Swaps in a nanobody against a DUF6310 domain-containing protein

The target was a DUF6310 domain-containing protein from Cystobacterineae: MPHAGGANAHNKCADRIKNNSFPGWDVLVNGKQFDALVLATRTLWKVKTDDFDIHSPRSQAFFAKVKLPEIRREAKLAAQCGYNFVVGVKSAAHKAALEKLDKTLTIVVMNWC

The starting binder was a nanobody: QVQLQESGGGLVQAGGSLRLSCKASGISLSDYNPTWYRQAPGKERELVALITTRGGTRTVDSVKGRFTISRDNVQNTVYLEMNNLKPEDTAVYYCNALNFETVEQYWGQGTQVTVSS

Co-folded model of the target and the binder:
Amino acid sequence: MPHAGGANAHNKCADRIKNNSFPGWDVLVNGKQFDALVLATRTLWKVKTDDFDIHSPRSQAFFAKVKLPEIRREAKLAAQCGYNFVVGVKSAAHKAALEKLDKTLTIVVMNWC
Amino acid sequence: QVQLQESGGGLVQAGGSLRLSCKASGISLSDYNPTWYRQAPGKERELVALITTRGGTRTVDSVKGRFTISRDNVQNTVYLEMNNLKPEDTAVYYCNALNFETVEQYWGQGTQVTVSS
């Protein structure tokens, strides 16, 4: 399905994922929307383009914690459907914050973004 | 030459246990997210368990509490400890290593696990 919601920058970041099989499209898996799919590696992506680094360290920790339950649900759904799951973020600080909270997540810094 | 070599499969009675190993050569598994998949006859290959470069693990609901994935980066090996095995666990088990930044992916040859009732 074509991208629904999200800013132009968000959609451009998702469309530029290396080997993205469906640029310009979101992917629906069991009623849940993902930002990209790489078929060759069976990898579903969620792209987070928040300006994480503008926040104080305390606010960064809080926002990462608040977002985590949804990310965990997405990761579990992907695994149950036989897919790898990756969260794309814009900065190393965002990656570190999420990894500190949950080691089971795979986080990639989207340098093309 | 990159190789992933599985071992530890075999025939076991229901309720039994097996420990699968996947030894890598030509790559360092510390840079990859190893994943165990399985494929029963006539079915699609399905994800069973994964471990991230950070050491976090995830298992699918059908094997949660029974299967444990682990890694030993010194031995360059990933393991799948399978307990309380059921006939529906019968499959060929495959080791996979994937680097999400480079999109490099390697597969082992597979090892047969057969669980008799």

Every structure and every effect on binding described here came from computation rather than experiment.

Trial 1. The binder received T52→P, R58→N and L98→N. Judged against the starting design, its predicted hold was far looser. Binder T52 had hydrogen-bonded to the backbone of target K103, binder R58 to target T104, and binder L98 had rested against target T41. Proline lacks threonine's hydroxyl, but the variant could not be placed reliably and no single swap could be blamed. The starting sequence remained the working design.

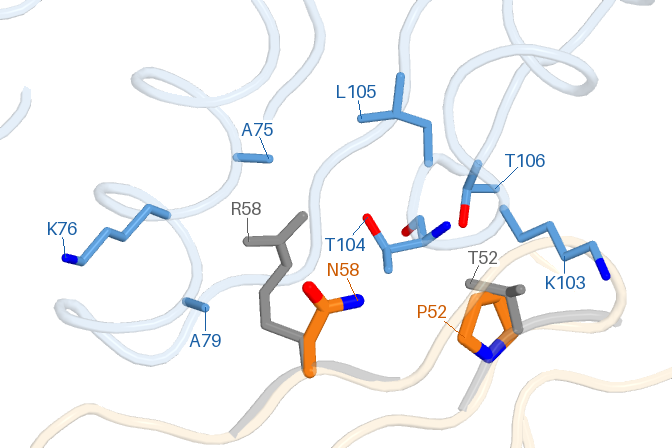
R58→N and T52→P overlaid on the earlier pose near target A75, K103 and T104, with old side chains gray, new ones orange and target residues blue. These views use one predicted model apiece and draw its polar contacts as dashes; the description keeps to bonds found in a majority of the models.

Trial 2. With R54→T and R58→H, predicted affinity came out behind the working design. Binder R54 had formed a salt bridge with target E99, while binder R58 had lain along target A75 and A79. The new contacts were uncertain, though both replacements were shorter and may have lacked the reach.

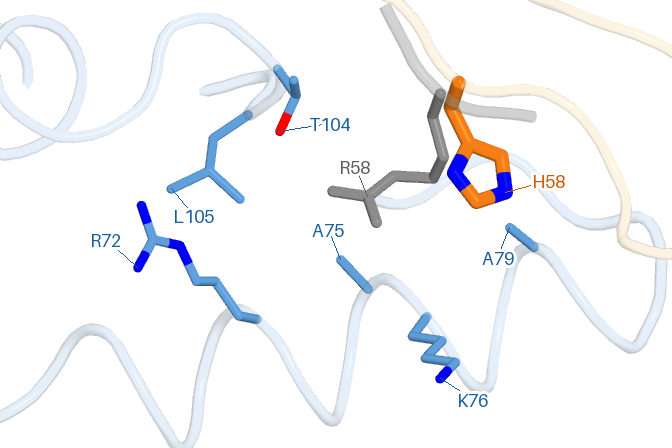
R58→H beside target A75, A79 and T104.

Trial 3. After T52→Q, R54→D and G56→T, computed affinity probably sank far below the working design's. All three positions lay in the binder's CDR2 loop, near target K103. No dependable pose emerged, but aspartate at 54 would have put a negative charge near target E99, one plausible cost among several.

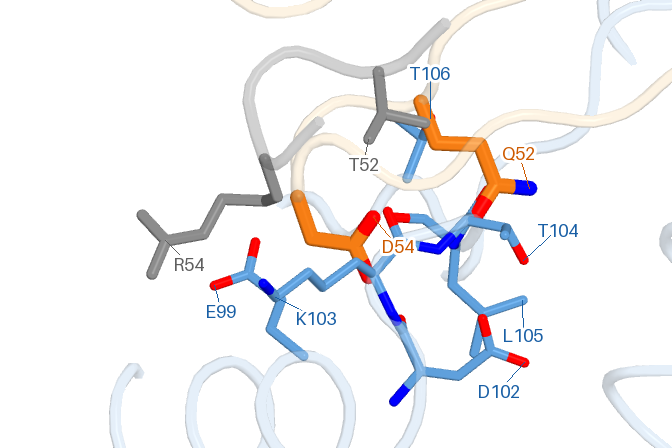
T52→Q and R54→D overlaid on the earlier pose, with target E99, K103 and T104.

Trial 4. F100→R, in CDR3, was predicted to leave the binder far less able to bind than the working design. The phenylalanine had covered target T43, N84, V86 and T106. Arginine's placement was unresolved, but this uncharged patch seemed to prefer a nonpolar partner to a charge that is costly to pull from water.

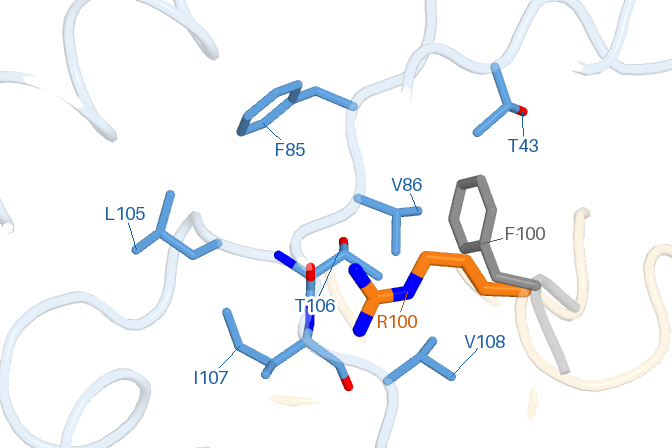
F100→R overlaid on the earlier pose, with target T43, V86 and T106.

Trial 5. The R54→E variant, as modelled, engaged the target far less strongly than the working design did. The arginine had lain against target E99 and K103, pairing its charge with E99. Although no reliable pose was found, this lone swap showed that position 54 mattered, probably because attraction gave way to repulsion.

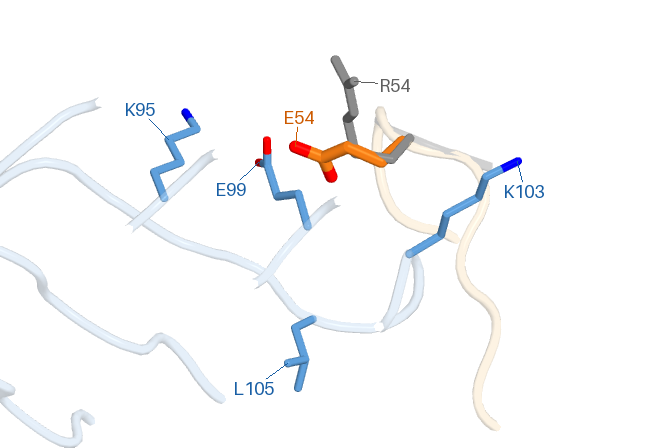
R54→E overlaid on the earlier pose, with target E99 and K103.

Trial 6. With L98→Y, the predicted hold was neither firmer nor looser than the working design's. Tyrosine leaned on target T41 as leucine had. Binder Y37 gained packing and a backbone-directed hydrogen bond with target T41, and binder E44 a salt bridge with target R42. Meanwhile binder F100 left target N84, and binder Q105 lost its bond to the backbone of target A40. Gains and losses apparently cancelled, and the swap was not kept.

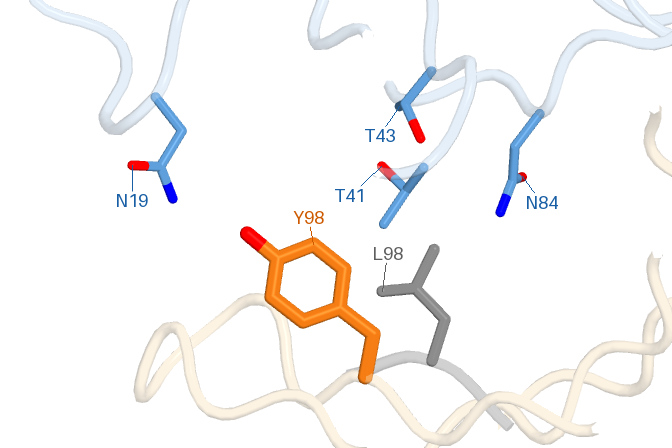
L98→Y beside target T41, T43 and N84.

Trial 7. With R54→T, R58→K and T102→D, predicted affinity came out far behind the working design, and the pose was uncertain. Lysine preserved the charge at 58, but threonine at 54 could not form a salt bridge with target E99. Binder T102 had only grazed target K18, and any attraction between that lysine and the new aspartate evidently did not compensate.

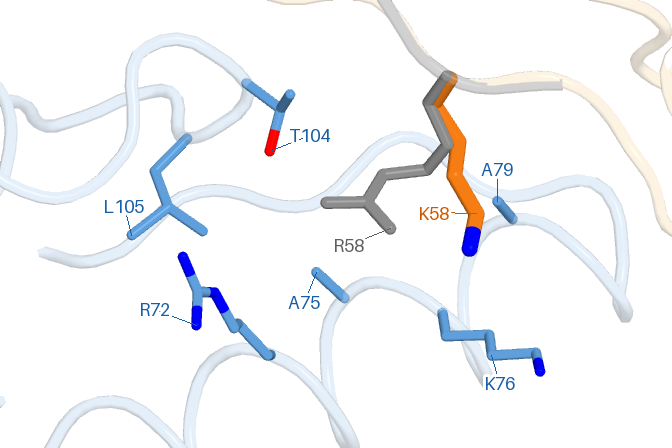
R58→K overlaid on the earlier pose, with target A75, A79 and T104.

Trial 8. After N33→D, T35→R and T57→V, computed affinity probably stayed level with the working design's. In CDR1, binder D33 kept the hydrogen bond to target T106, and binder R35 turned a faint touch on target N84 into a hydrogen bond. Binder position 57 still only brushed target T104, while binder Q105 lost its packing against target T41. The extra bond brought no net gain, and the swaps were dropped.

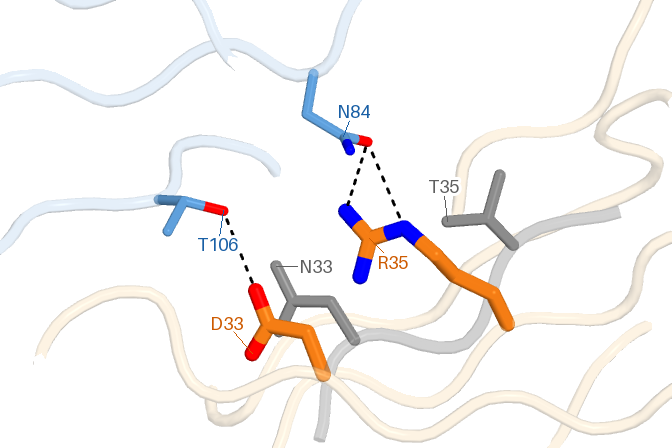
N33→D and T35→R beside target N84 and T106.

Trial 9. V103→Q was predicted to leave the binder better able to bind than the working design. Valine had simply rested against target K18. Glutamine kept that contact and added hydrogen bonds to the K18 backbone and to target N19, while the backbone of binder T102 also bonded to K18. A longer side chain ending in an amide seemed to suit this polar target loop. The swap entered the working design.

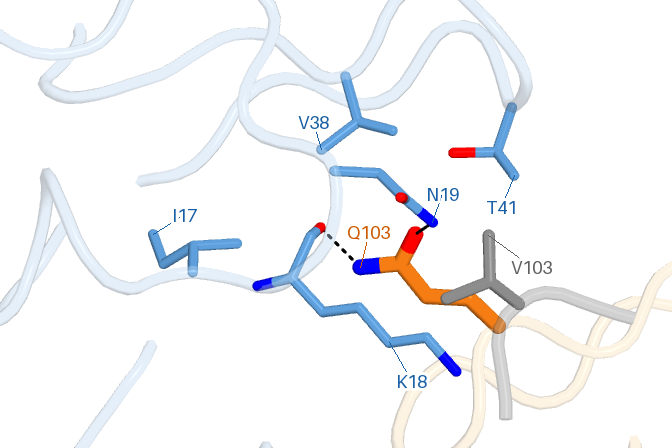
V103→Q beside target K18 and N19.

Trial 10. The variant with G56→F, F100→N and T102→V, as modelled, engaged the target far less strongly than the working design did. Its contacts could not be trusted. Asparagine may have been too polar for the patch around target V86, or phenylalanine too bulky where glycine had skimmed target K103 and T104.

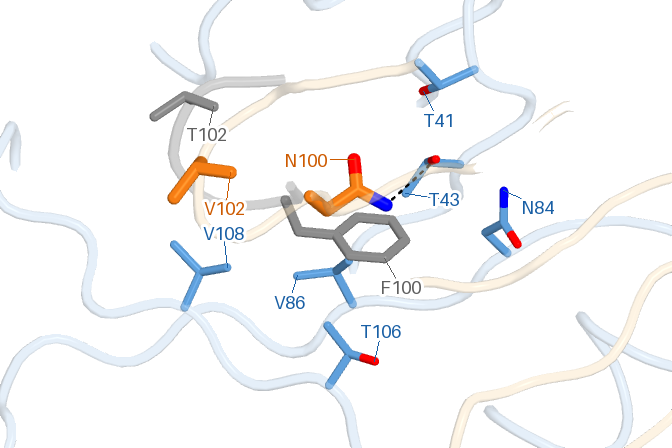
F100→N and T102→V, with target T43, V86 and T106.

Trial 11. With R54→A and F100→D, the predicted hold was far looser than the working design's. The swaps removed the long side chain lying against target E99 and K103 and the ring covering target V86 and its neighbors. No convincing pose remained, and either loss could have been enough, since both positions had proved sensitive alone.

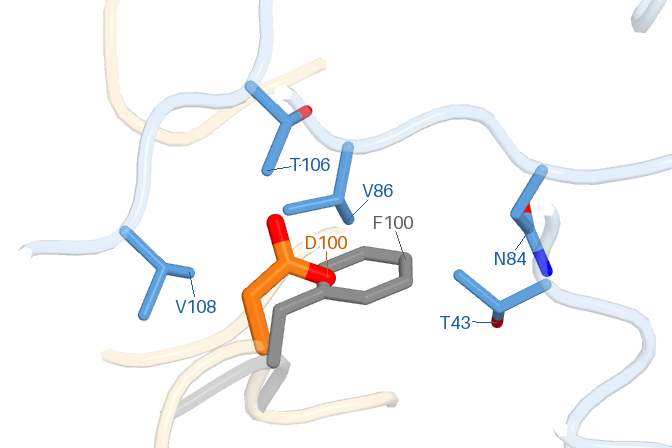
F100→D overlaid on the earlier pose, with target T43, N84, V86 and T106.

Trial 12. With G56→Y and L98→H, predicted affinity came out behind the working design. Tyrosine added a large ring where glycine had lightly met target K103 and T104, and histidine offered target T41 a more polar partner than leucine. Crowding or poorer packing was possible, but the pose was too uncertain to tell.

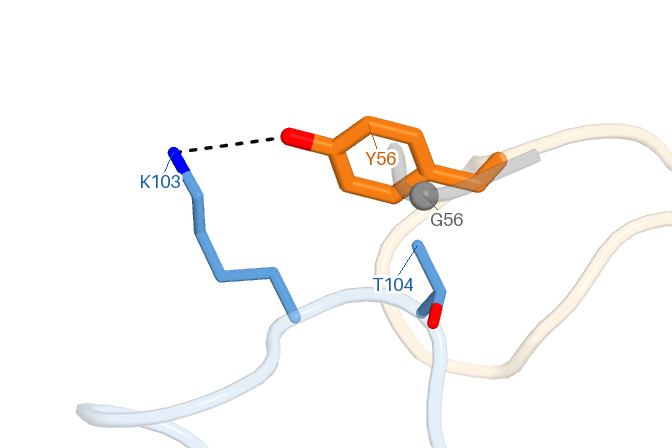
G56→Y beside target K103 and T104.

Trial 13. After T35→K and R54→Y, computed affinity probably sank far below the working design's, with no settled pose. Binder T35 had scarcely reached target N84, and a positive residue there had been tolerated in trial 8. Suspicion therefore fell on position 54, where a neutral ring may have been a poor substitute for arginine beside target E99.

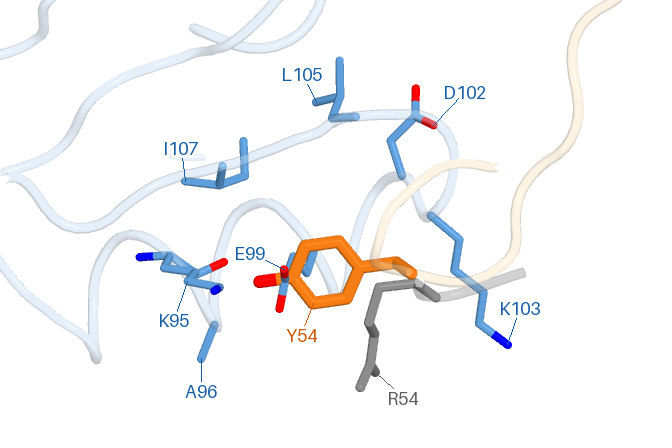
R54→Y overlaid on the earlier pose, with target E99 and K103.

Trial 14. R54→H and Q103→D were predicted to leave the binder far less able to bind than the working design. Histidine, shorter and mostly neutral, replaced the arginine facing target E99. Aspartate lacked the reach and hydrogen-bond donor that glutamine had offered target K18 and N19. Both may have hurt, but the new contacts were unresolved.

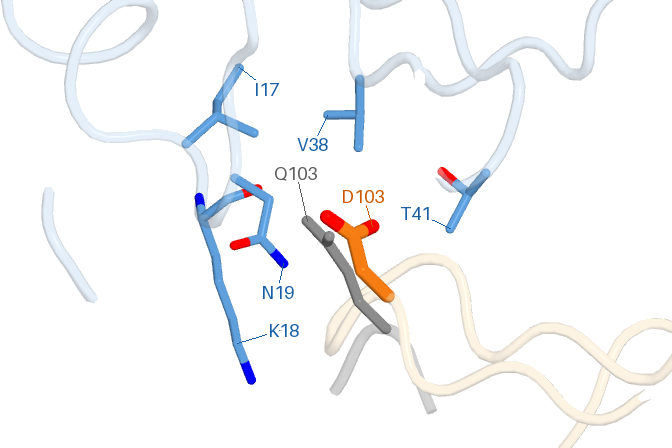
Q103→D overlaid on the earlier pose, with target K18 and N19.

Trial 15. The variant with T35→L and R58→I, as modelled, engaged the target more strongly than the working design did. Leucine, like threonine, hardly met target N84. Isoleucine still packed against target T104 but gave up arginine's hydrogen bond to it and its contact with target A75, and binder N33 lost its bond to target T106. The contacts did not explain the gain. Both swaps were carried forward.

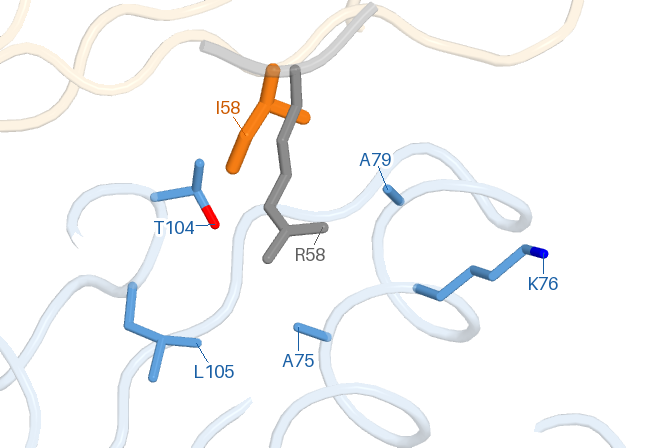
R58→I beside target A75 and T104.

Trial 16. With N33→T, L98→F and F100→R, the predicted hold was far looser than the working design's. Binder N33 had been only grazing target T106, and binder L98 resting on target T41. The variant could not be placed with confidence, but it repeated the swap of trial 4, making a charge near target V86 the likeliest cause.

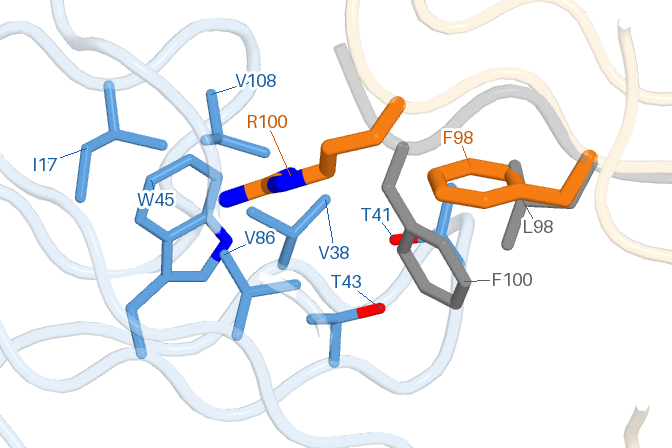
F100→R and L98→F overlaid on the earlier pose, with target T41, T43 and V86.

Trial 17. With L98→Y, F100→P and T102→S, predicted affinity came out ahead of the working design. The pose shifted. Binder position 98 moved from target T41 to T106, proline kept only T106 among phenylalanine's partners, and position 102 lost its backbone bond to target K18. Binder N33 regained its bond to target T106, and binder Y37 traded a bond to target N84 for packing and a bond at target T41. Binder E101 left target V108, and binder Q103 lost its bond to the target K18 backbone. Proline, nonpolar and rigid, may have reshaped CDR3 favorably, though no swap was isolated. All three were kept.

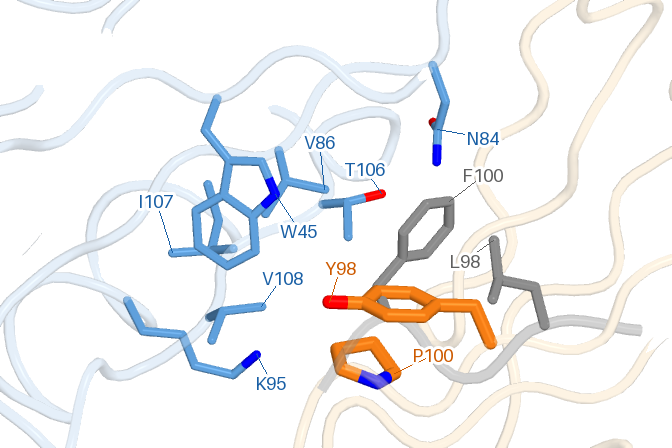
F100→P and L98→Y, with target N84, V86 and T106.

Trial 18. After L35→T, T53→I and Y98→I, computed affinity probably rose above the working design's. The pose shifted again. Binder I98 returned from target T106 to T41, the restored T35 only brushed target N84 where leucine had come to pack, and binder I53 made no steady contact. Binder G56 gained a backbone-to-backbone bond with target K103, and binder I58 and V60 settled against target A75 and Q80 respectively. Binder Y37 lost target T41, and binder E44 lost a salt bridge with target R42. Closer seating of CDR2 may have outweighed those losses. The three swaps joined the working design.

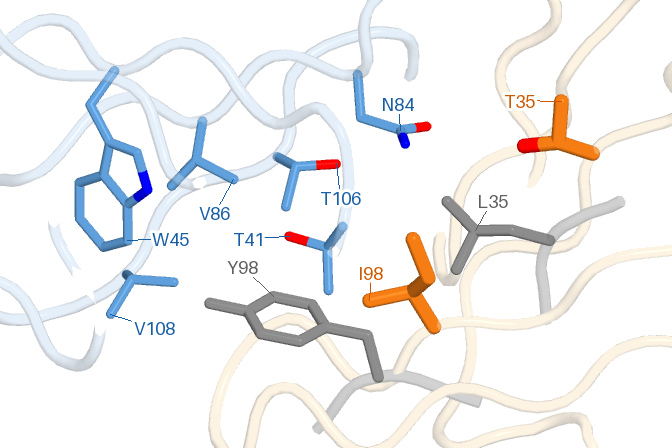
Y98→I and L35→T, with target T41, N84 and T106.

Trial 19. N33→H, T57→H and E101→M were predicted to leave the binder far less able to bind than the working design. Binder N33 had bonded to target T106, and binder E101 had been pairing with target K95 while lying against target V108. Binder T57 had only skimmed target T104. No trustworthy pose emerged, but methionine could not keep the salt bridge, and histidine at 33 may have fitted poorly.

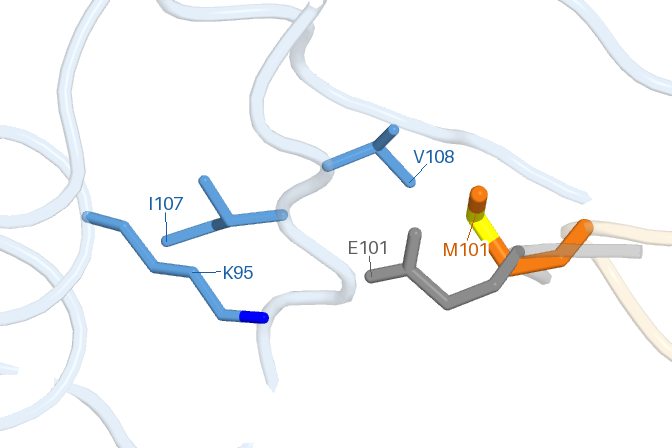
E101→M beside target K95 and V108.

The best design was that of trial 18, predicted to bind far better than the start. It carried T53→I, R58→I, L98→I, F100→P, T102→S and V103→Q.

Its sequence was: QVQLQESGGGLVQAGGSLRLSCKASGISLSDYNPTWYRQAPGKERELVALITIRGGTITVDSVKGRFTISRDNVQNTVYLEMNNLKPEDTAVYYCNAINPESQEQYWGQGTQVTVSS

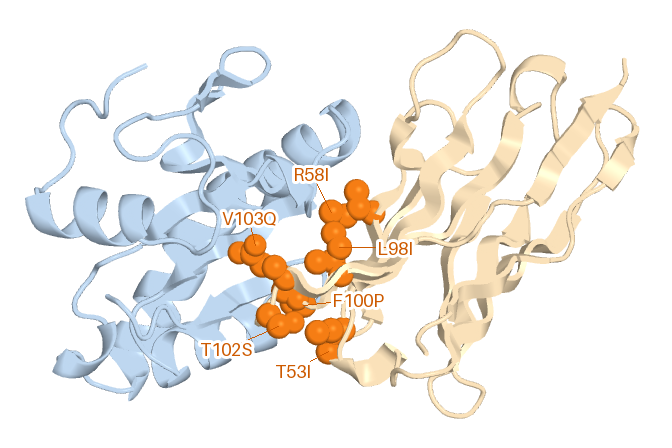
The final complex, with the target pale blue, the binder pale orange and side chains that differ from the start shown as orange spheres.

The predictions favored a binder that met this target mainly through CDR2 and CDR3. In CDR2 they favored arginine at 54 facing target E99, threonine at 52 and glycine at 56 bonding to the target K103 backbone, and isoleucine at 58 against target A75 and T104. In CDR3, the clearest gain was glutamine at 103, bonding to target K18 and N19. The best design also set nonpolar residues at 98 and 100 against target T41 and T106, and glutamate at 101 against target K95. Binder N33 and Q105 added hydrogen bonds to target T106 and A40, and the binder's framework residues L47, V60 and D61 met the target around Q80 and G82.

The predictions disfavored every variant that replaced binder R54 or put a charged or polar residue at 100. They also ran against larger residues at 56 and the loss of binder T52 or E101, although those preferences, like those for isoleucine at 58 and proline at 100, rested only on swaps made in combination.